# Editing a minibinder against molybdopterin synthase

Target, the molybdopterin synthase catalytic subunit from Pseudomonadota: MDHRVSVQKEDFSVAQEYEALAQGSQAGAVVTFVGKVRDMNLGDNVVGLHLEHYPGMTEKSLLEICDMAQERWPLQRVRVIHRIGDMLSGDQIVLVGVSSAHRNAAFAACEFIMDYLKTRAPFWKKELTTEASRWIDSRDSDHQAAQRWE

Starting minibinder: RSLEELEKAFRLVIFRRGELFGPYVVPKEKLEYYVEYYRSEGYEVRYEQTTMEKLAEVSRAWAKELGRSDEEAEGLARWVLEQYRKYLEEERRR

Folding the sequences together gives this model.
Amino acid sequence: MDHRVSVQKEDFSVAQEYEALAQGSQAGAVVTFVGKVRDMNLGDNVVGLHLEHYPGMTEKSLLEICDMAQERWPLQRVRVIHRIGDMLSGDQIVLVGVSSAHRNAAFAACEFIMDYLKTRAPFWKKELTTEASRWIDSRDSDHQAAQRWE
Amino acid sequence: RSLEELEKAFRLVIFRRGELFGPYVVPKEKLEYYVEYYRSEGYEVRYEQTTMEKLAEVSRAWAKELGRSDEEAEGLARWVLEQYRKYLEEERRR
């Protein structure tokens, strides 16, 4: 099992992933990108999204993107996590992490991986909605904390 | 309400930014938002009435853009149609 890529329902810890990327004295730069589910502010009852992936093919596409990045830049570690299933607005959805001895390589590789992920990895997306009224569940305290920065 | 009537509530959205990427099926009332969003991100966006035949065709084309074999392209199309059928069935029950 190649551990560079995970497609999973479970949330992930940015802190734990950072520590893994940063291990050793040779990792001079670590770059992480975390994508979050956007709040859909168009007057709709949309509260989140549901994603499915094509098992095997999605992972293969993500691994190919990691390989392409590691061929182009001198990278020490690469990590891609993409969530699937039901996610509410504000939830973490994707992490791309890269470590390198070189700052410019880490930034460029992270951007490259995100750009290719958007276009090459097969996912099926549908919106989650509520009835005529909105409800705030127990996870809303974490969502409200994230929204305070907006 | 028939499947044909349910399908009229949705649009097949096709994106290209150099390469073709994934077909999305969106509710008709959300079409403008998705078109505007993806165009603002630099995508060439096309949309049309959703049909099983067209959804499968676009899915196969996408697999070919990813460099997949004919066999893998058929697998992707079959999988996408399975997701779409599940989605339509959920909408029928609402």
């Amino acid at each position: 099992m190649d551990h560079r890529v995970s497609v999973q329902k479970e949330d992930f810890s940015v802190a734990q992933e950072y520590e893994a990327l940063a291990q050793g004295s040779q990792a001079g730069a670590v770059v992480t990108f975390v994508g979050k589910v956007r709040d859909m502010n168009l007057g709709d009852n949309v509260v989140g999204l549901h994603l499915e992936h094509y098992p095997g093919m999605t992972e293969k596409s993500l691994l190919e993107i990691c390989d392409m990045a590691q061929e182009r830049w001198p990278l020490q570690r690469v990590r891609v996590i993409h969530r699937i299933g039901d996610m509410l607005s504000g939830d973490q959805i994707v992490l791309v992490g890269v470590s390198s001895a070189h700052r410019n390589a880490a930034f460029a590789a992270c951007e490259f991986i995100m750009d290719y992920l958007k276009t090459r990895a097969p996912f099926w997306k549908k919106e989650l909605t509520t009835e005529a009224s909105r409800w705030i569940d127990s996870r809303d305290s974490d969502h409200q904390a994230a929204q305070r920065w907006e | 309400r028939s499947l044909e009537e349910l399908e009229k509530a949705f649009r097949l959205v096709i994106f290209r930014r150099g390469e073709l990427f994934g077909p999305y099926v969106v509710p008709k009332e959300k079409l403008e938002y998705y078109v505007e969003y993806y165009r603002s991100e630099g995508y060439e966006v096309r949309y049309e009435q959703t049909t099983m035949e067209k959804l499968a065709e676009v899915s196969r084309a996408w697999a070919k853009e990813l460099g997949r074999s004919d066999e893998e392209a058929e697998g992707l199309a079959r999988w996408v149609l399975e997701q779409y059928r599940k989605y339509l069935e959920e909408e029928r029950r609402r």

The site on the target spans strands carrying Trp124 and Glu127, loops carrying Met40, Leu42 and Tyr54, and helices carrying Lys60, Glu64 and Lys118. None of these binders has been made or tested; every structure and outcome is computed. Each candidate is built from, and compared with, the best design so far, called the incumbent.

## K30H and Y34I

Q: What do K30H and Y34I do in the binder's second helix?

A: Predicted affinity decreases sharply. Originally, binder Lys30 forms a salt bridge with target Asp44, and binder Tyr34 hydrogen-bonds to target Glu127. Histidine is mostly neutral and isoleucine has no hydroxyl, which may explain why no reliable pose emerges.

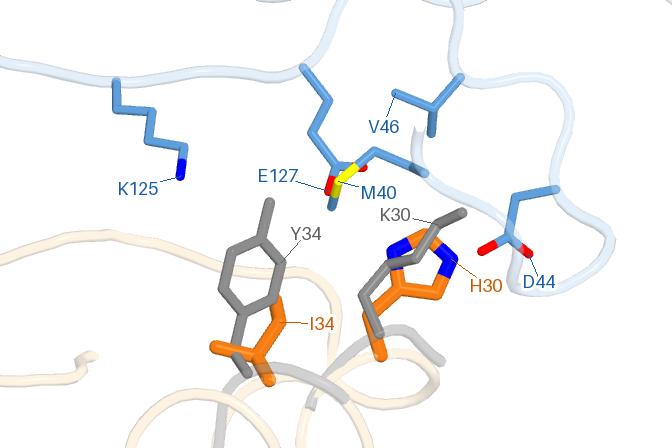
K30H and Y34I overlaid on the earlier pose near target Asp44 and Glu127, with old side chains gray, new ones orange and target residues blue. These views use one predicted model apiece and draw its polar contacts as dashes; the text goes by what most predictions agree on, which may be fewer bonds.

## L55F and W79L

Q: How do L55F and W79L fare?

A: The candidate ranks far lower and cannot be placed confidently. Binder Leu55 only grazes target Trp124, whereas binder Trp79 lies against target Glu52, His53, Tyr54 and Trp124. Leucine probably cannot cover that broad surface.

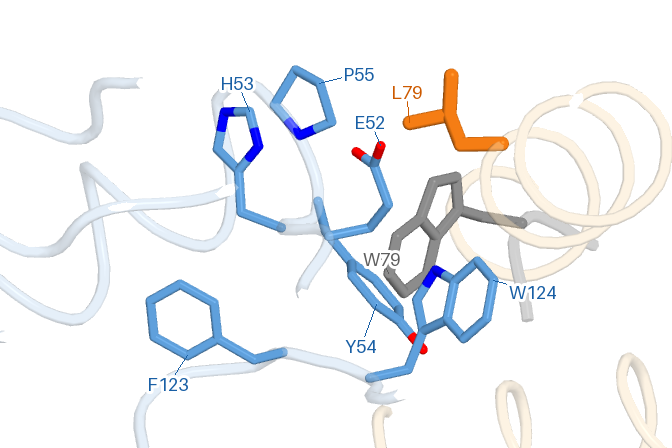
W79L beside target His53, Tyr54 and Trp124.

## G75W and W79L

Q: What if G75W and W79L move the tryptophan one helical turn?

A: This is a much poorer predicted binder, with no dependable pose. Binder Gly75 sits at the edge of target Tyr54, so a large ring there may crowd the site without replacing the one removed.

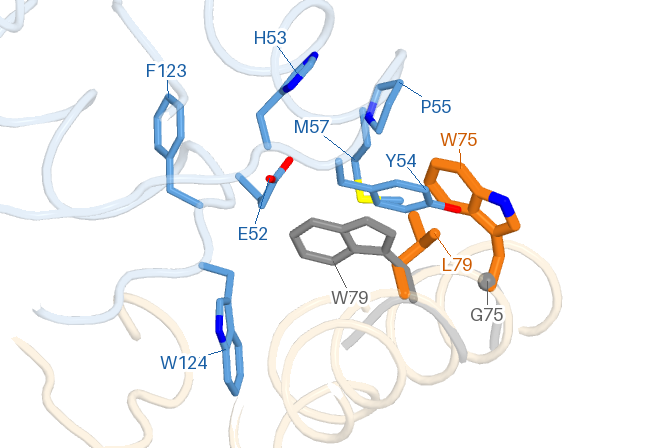
G75W and W79L overlaid on the earlier pose near target Tyr54 and Trp124.

## R68E and L76S

Q: Where do R68E and L76S rank?

A: Far lower, and the pose is uncertain. Binder Arg68 reaches from a loop to target Ser61 and Glu64, while binder Leu76 covers target Tyr54 and Met57. Glutamate could repel target Glu64, and serine offers little hydrophobic surface.

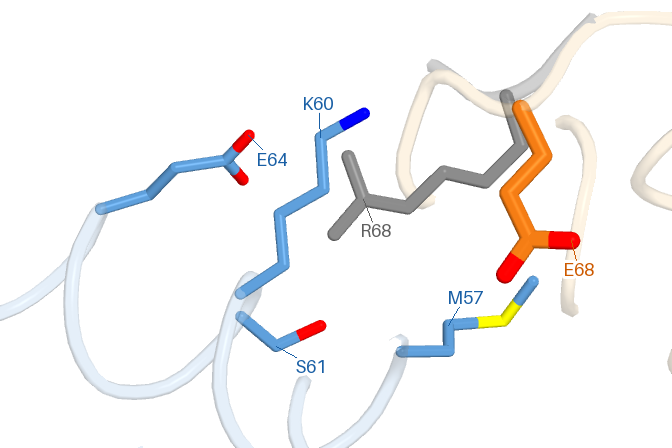
R68E overlaid on the earlier pose near target Lys60, Ser61 and Glu64.

## Y37D and V80M

Q: What follows from Y37D and V80M?

A: Predicted affinity increases, and this becomes the incumbent. Where tyrosine only brushes target Arg38, binder Asp37 forms a salt bridge. Binder Met80 keeps valine's contact with target Trp124, which gains binder Tyr87 as a neighbor and loses binder Tyr84. Either the charge pair or the longer side chain could be responsible.

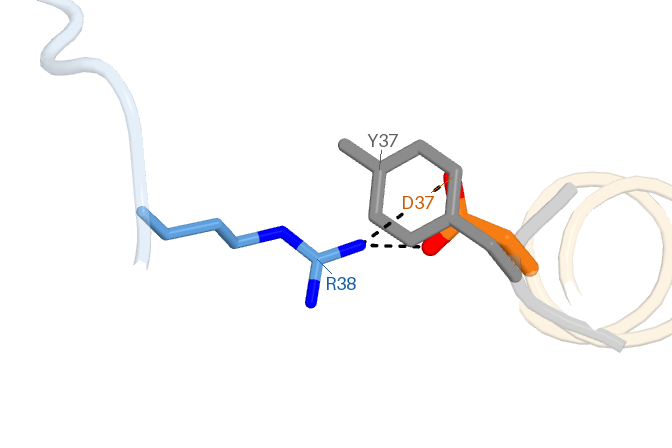
Y37D beside target Arg38.

## D37S and E72L

Q: How does the design respond to D37S and E72L?

A: It is much less likely to bind, by the model, and has no trustworthy pose. The incumbent's Asp37 and Glu72 pair with target Arg38 and Lys60, respectively. Neutral replacements cannot make those salt bridges, a plausible cause.

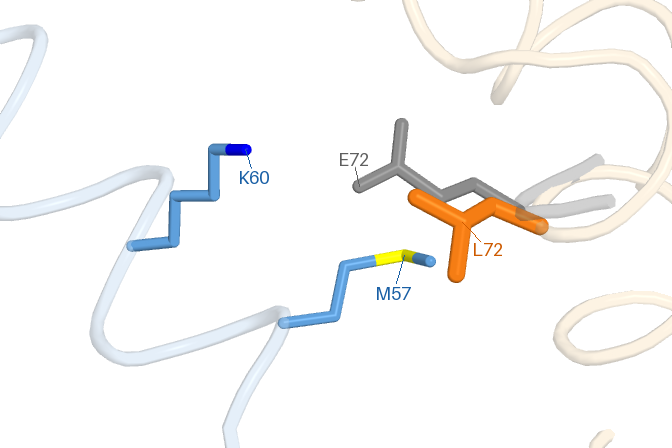
E72L beside target Met57 and Lys60.

## F21N and W79Y

Q: What comes of F21N with W79Y?

A: The candidate ranks lower. Binder Asn21 still meets target Thr119. Binder Tyr79 adds a hydrogen bond to the backbone of target His53 but gives up packing against target Glu52, Phe123 and Trp124, suggesting that the smaller ring covers too little.

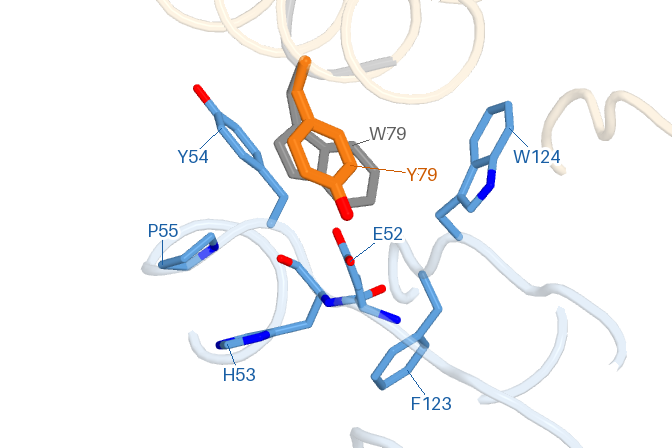
W79Y beside target His53, Phe123 and Trp124.

## Y33K and R68Y

Q: How do Y33K and R68Y compare with the incumbent?

A: They make a poorer predicted binder. Binder Lys33 stays against target Met40 and Leu42 but lacks tyrosine's hydrogen bond to target Arg38. Binder Tyr68 still bonds to target Ser61 and adds packing, yet loses the salt bridge with target Glu64. The polar losses may outweigh that packing.

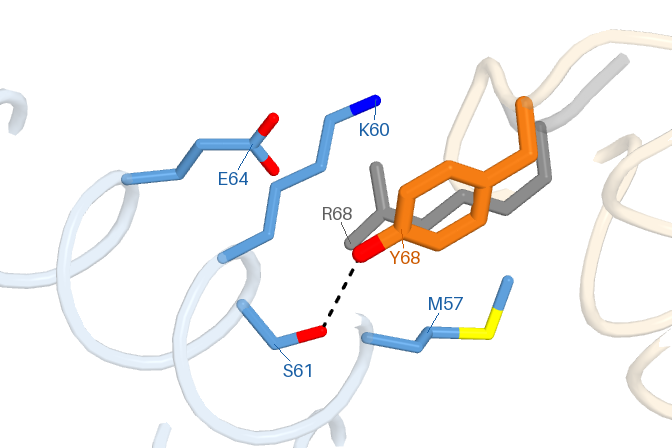
R68Y beside target Met57, Ser61 and Glu64.

## E19K and R68P

Q: What do the loop edits E19K and R68P do?

A: Predicted affinity decreases steeply, leaving no credible pose. Binder Glu19 hardly reaches target Arg120, so proline is the likelier cause: it cannot reproduce arginine's bonds to target Ser61 and Glu64, and may distort the loop.

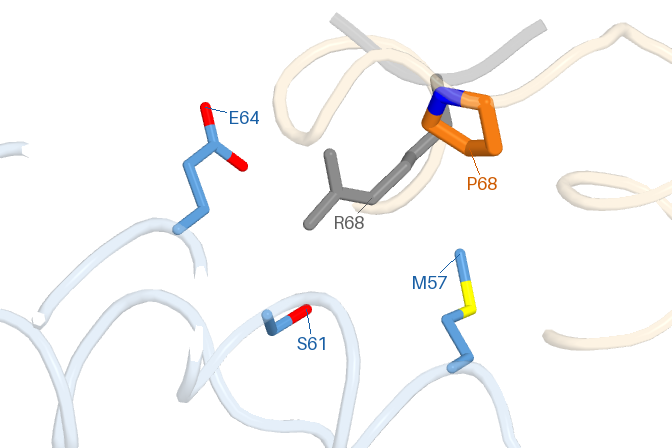
R68P beside target Ser61 and Glu64.

## K30L and L55M

Q: What is the effect of K30L and L55M?

A: The result is a better predicted binder and the new incumbent. Binder Leu30 gives up lysine's salt bridge, by now with target Glu127, but touches target Met40 as well as Leu42 and Glu127. Leucine plausibly suits this partly greasy patch. Binder Met55 stays against target Trp124, and the pose shifts, so credit is hard to assign.

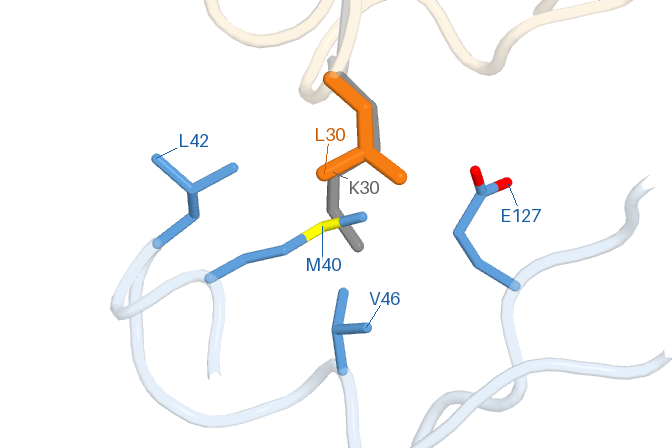
K30L near target Met40, Leu42 and Glu127, with the old binder overlaid on the new pose.

## Y24Q and Y87L

Q: What happens when Y24Q and Y87L replace two tyrosines?

A: The design ranks far lower. Binder Gln24 loses only a faint contact with target Lys125. Binder Tyr87, however, rests on target Trp124 and Lys126, and leucine merely skims the tryptophan in a shifted pose. That looks like the costlier loss.

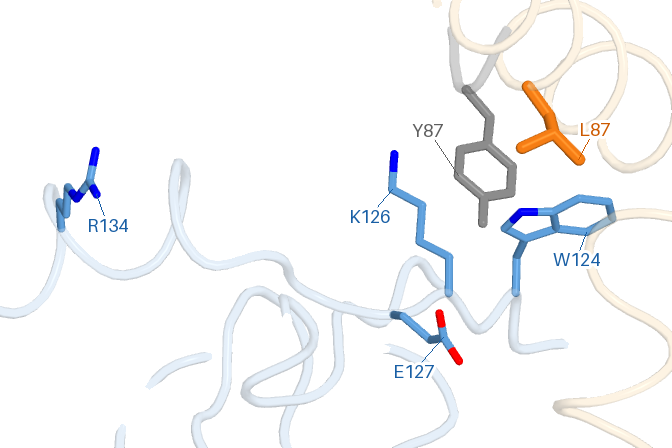
Y87L beside target Trp124 and Lys126.

## W79Y and Y87H

Q: How do the ring swaps W79Y and Y87H fare?

A: By the model, binding is much less likely. Binder Tyr79 again lets go of target Phe123 and Trp124, while binder His87 loses target Lys126 and scarcely meets Trp124. The pose shifts, perhaps because that tryptophan loses two supports at once.

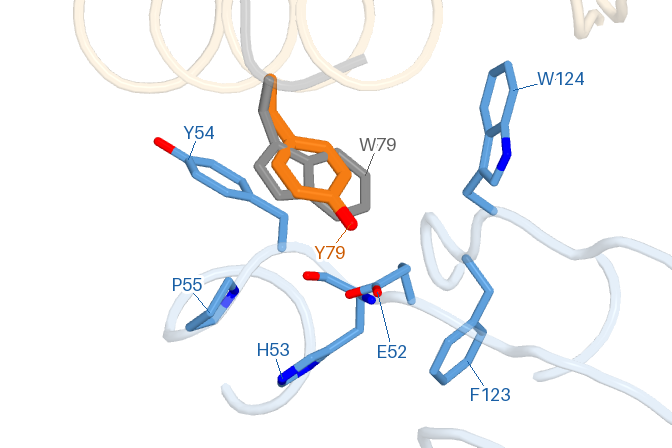
W79Y beside target Tyr54, Phe123 and Trp124.

## Y24Q and M55L

Q: What about Y24Q paired with M55L?

A: This candidate ranks higher and becomes the incumbent. Binder Gln24, like tyrosine, grazes target Lys125, and the restored binder Leu55 still meets target Trp124. The pose shifts and binder Glu19 loses a salt bridge with target Arg120, so the contacts do not explain the gain. The result does point to Y87L as the problem in the earlier pairing.

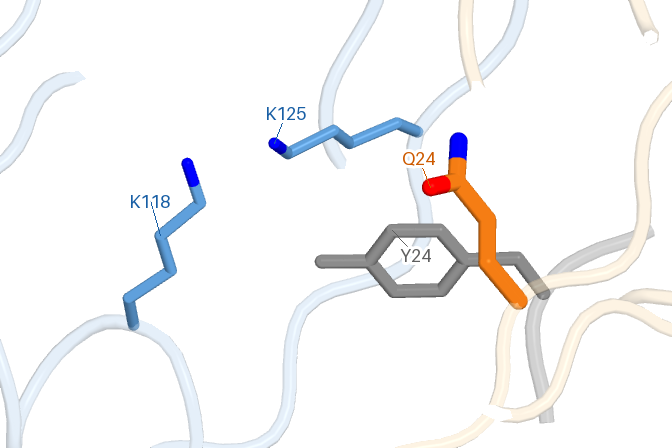
Y24Q near target Lys118 and Lys125.

## Y38D and E41Y

Q: What do Y38D and E41Y change?

A: Predicted affinity is about the same, so the incumbent stays. The salt bridge with target Lys118 passes from binder Glu41 to Asp38, while binder Tyr41 meets target Glu111, Met114 and Asp115. In the shifted pose, binder Asp37 loses its bridge to target Arg38. Gains and losses may cancel.

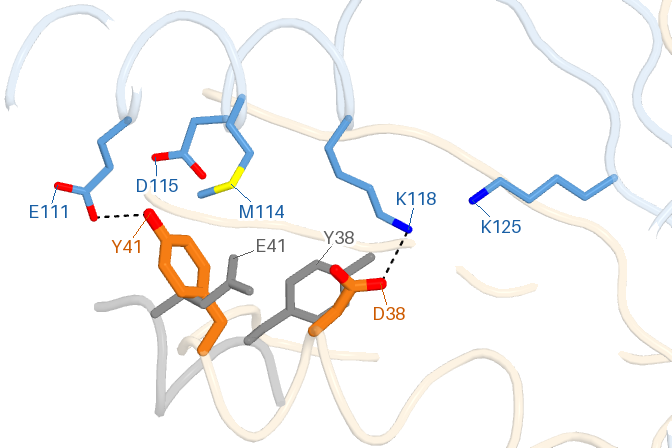
Y38D and E41Y near target Glu111, Asp115 and Lys118.

## L30S and E41K

Q: Where do L30S and E41K leave the design?

A: It ranks lower. Binder Ser30 hydrogen-bonds to target Glu127 but no longer reaches target Met40. Binder Lys41 puts a positive charge beside target Lys118, replacing a salt bridge with likely repulsion. Both could contribute.

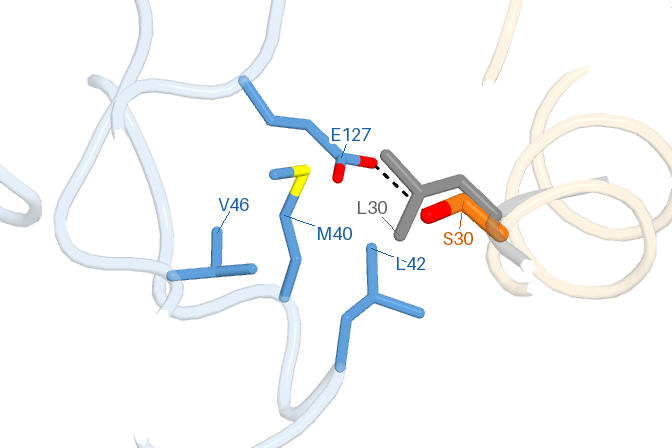
L30S beside target Met40, Leu42 and Glu127.

## Q24S and W79Y

Q: How does Q24S combine with W79Y?

A: The pair gives a much poorer predicted binder. Binder Ser24 makes no lasting contact. Binder Tyr79 bonds to the backbone of target Glu52 and His53 but again misses target Phe123 and Trp124. Hydrogen bonds seem a poor substitute for tryptophan's breadth.

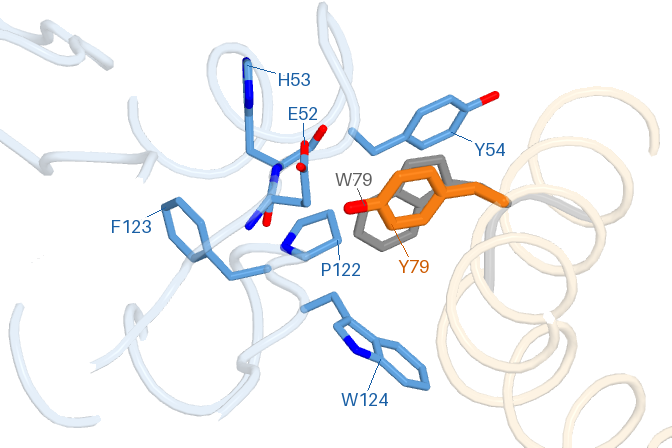
W79Y beside target Glu52, His53 and Trp124.

## E19K and Y33A

Q: What results from E19K and Y33A?

A: Predicted affinity decreases greatly. Binder position 19 has no stable contact before or after. Binder Tyr33 hydrogen-bonds to target Arg38 and leans on target Met40, while alanine hardly reaches that loop, making Y33A the likelier cause.

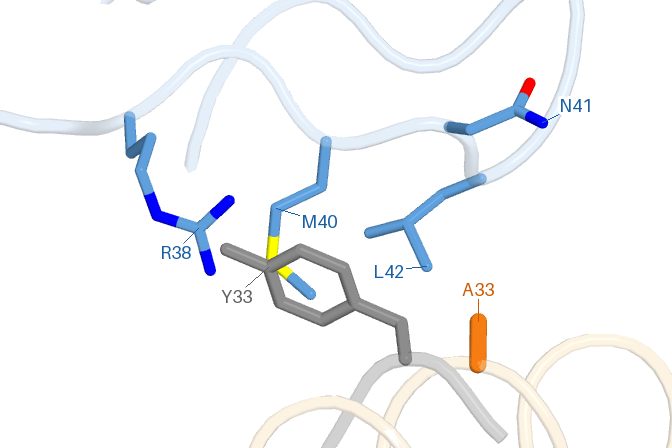
Y33A beside target Arg38, Met40 and Leu42.

## F15W and L55A

Q: How do F15W and L55A fare?

A: The candidate is far less likely to bind, by the model. Binder Trp15 loses phenylalanine's contact with target Thr119, and binder Ala55 loses leucine's with target Trp124. The pose shifts, perhaps because one side chain is too bulky and the other too short.

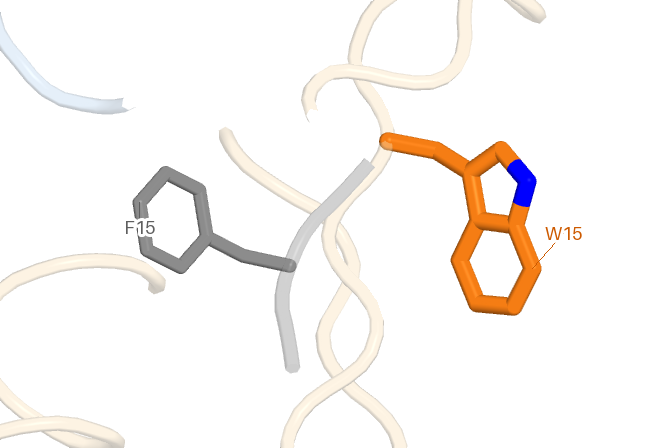
F15W, with the old binder overlaid on the new pose and no target residue near enough to draw.

## The resulting design

The best design overall is: RSLEELEKAFRLVIFRRGELFGPQVVPKELLEYYVEDYRSEGYEVRYEQTTMEKLAEVSRAWAKELGRSDEEAEGLARWMLEQYRKYLEEERRR

It carries Y24Q, K30L, Y37D and V80M, ranks far higher than the start, and has a confidently predicted interface.

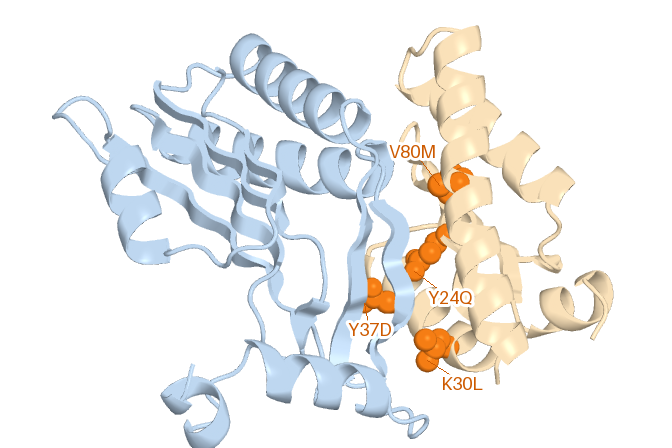
The final complex, with the target pale blue, the binder pale orange and side chains that differ from the start as orange spheres.

## What this target wants

Because the edits come in pairs, these preferences are inferences. The predictions favor broad hydrophobic cover around target Tyr54 and Trp124: tryptophan at binder position 79, tyrosine at 87, and medium-sized nonpolar side chains at 55, 76 and 80. At the target loop holding Arg38, Met40 and Leu42, they favor binder Leu30 and Tyr33.

Around this core, they favor complementary charges: binder Arg68 against target Glu64, and acids at binder positions 37, 72 and either 41 or 38, facing target Arg38, Lys60 and Lys118, respectively. They disfavor shrinking the binder's aromatic rings at 33, 79 and 87, trimming its interface leucines to serine or alanine, and removing or reversing those paired charges without compensation.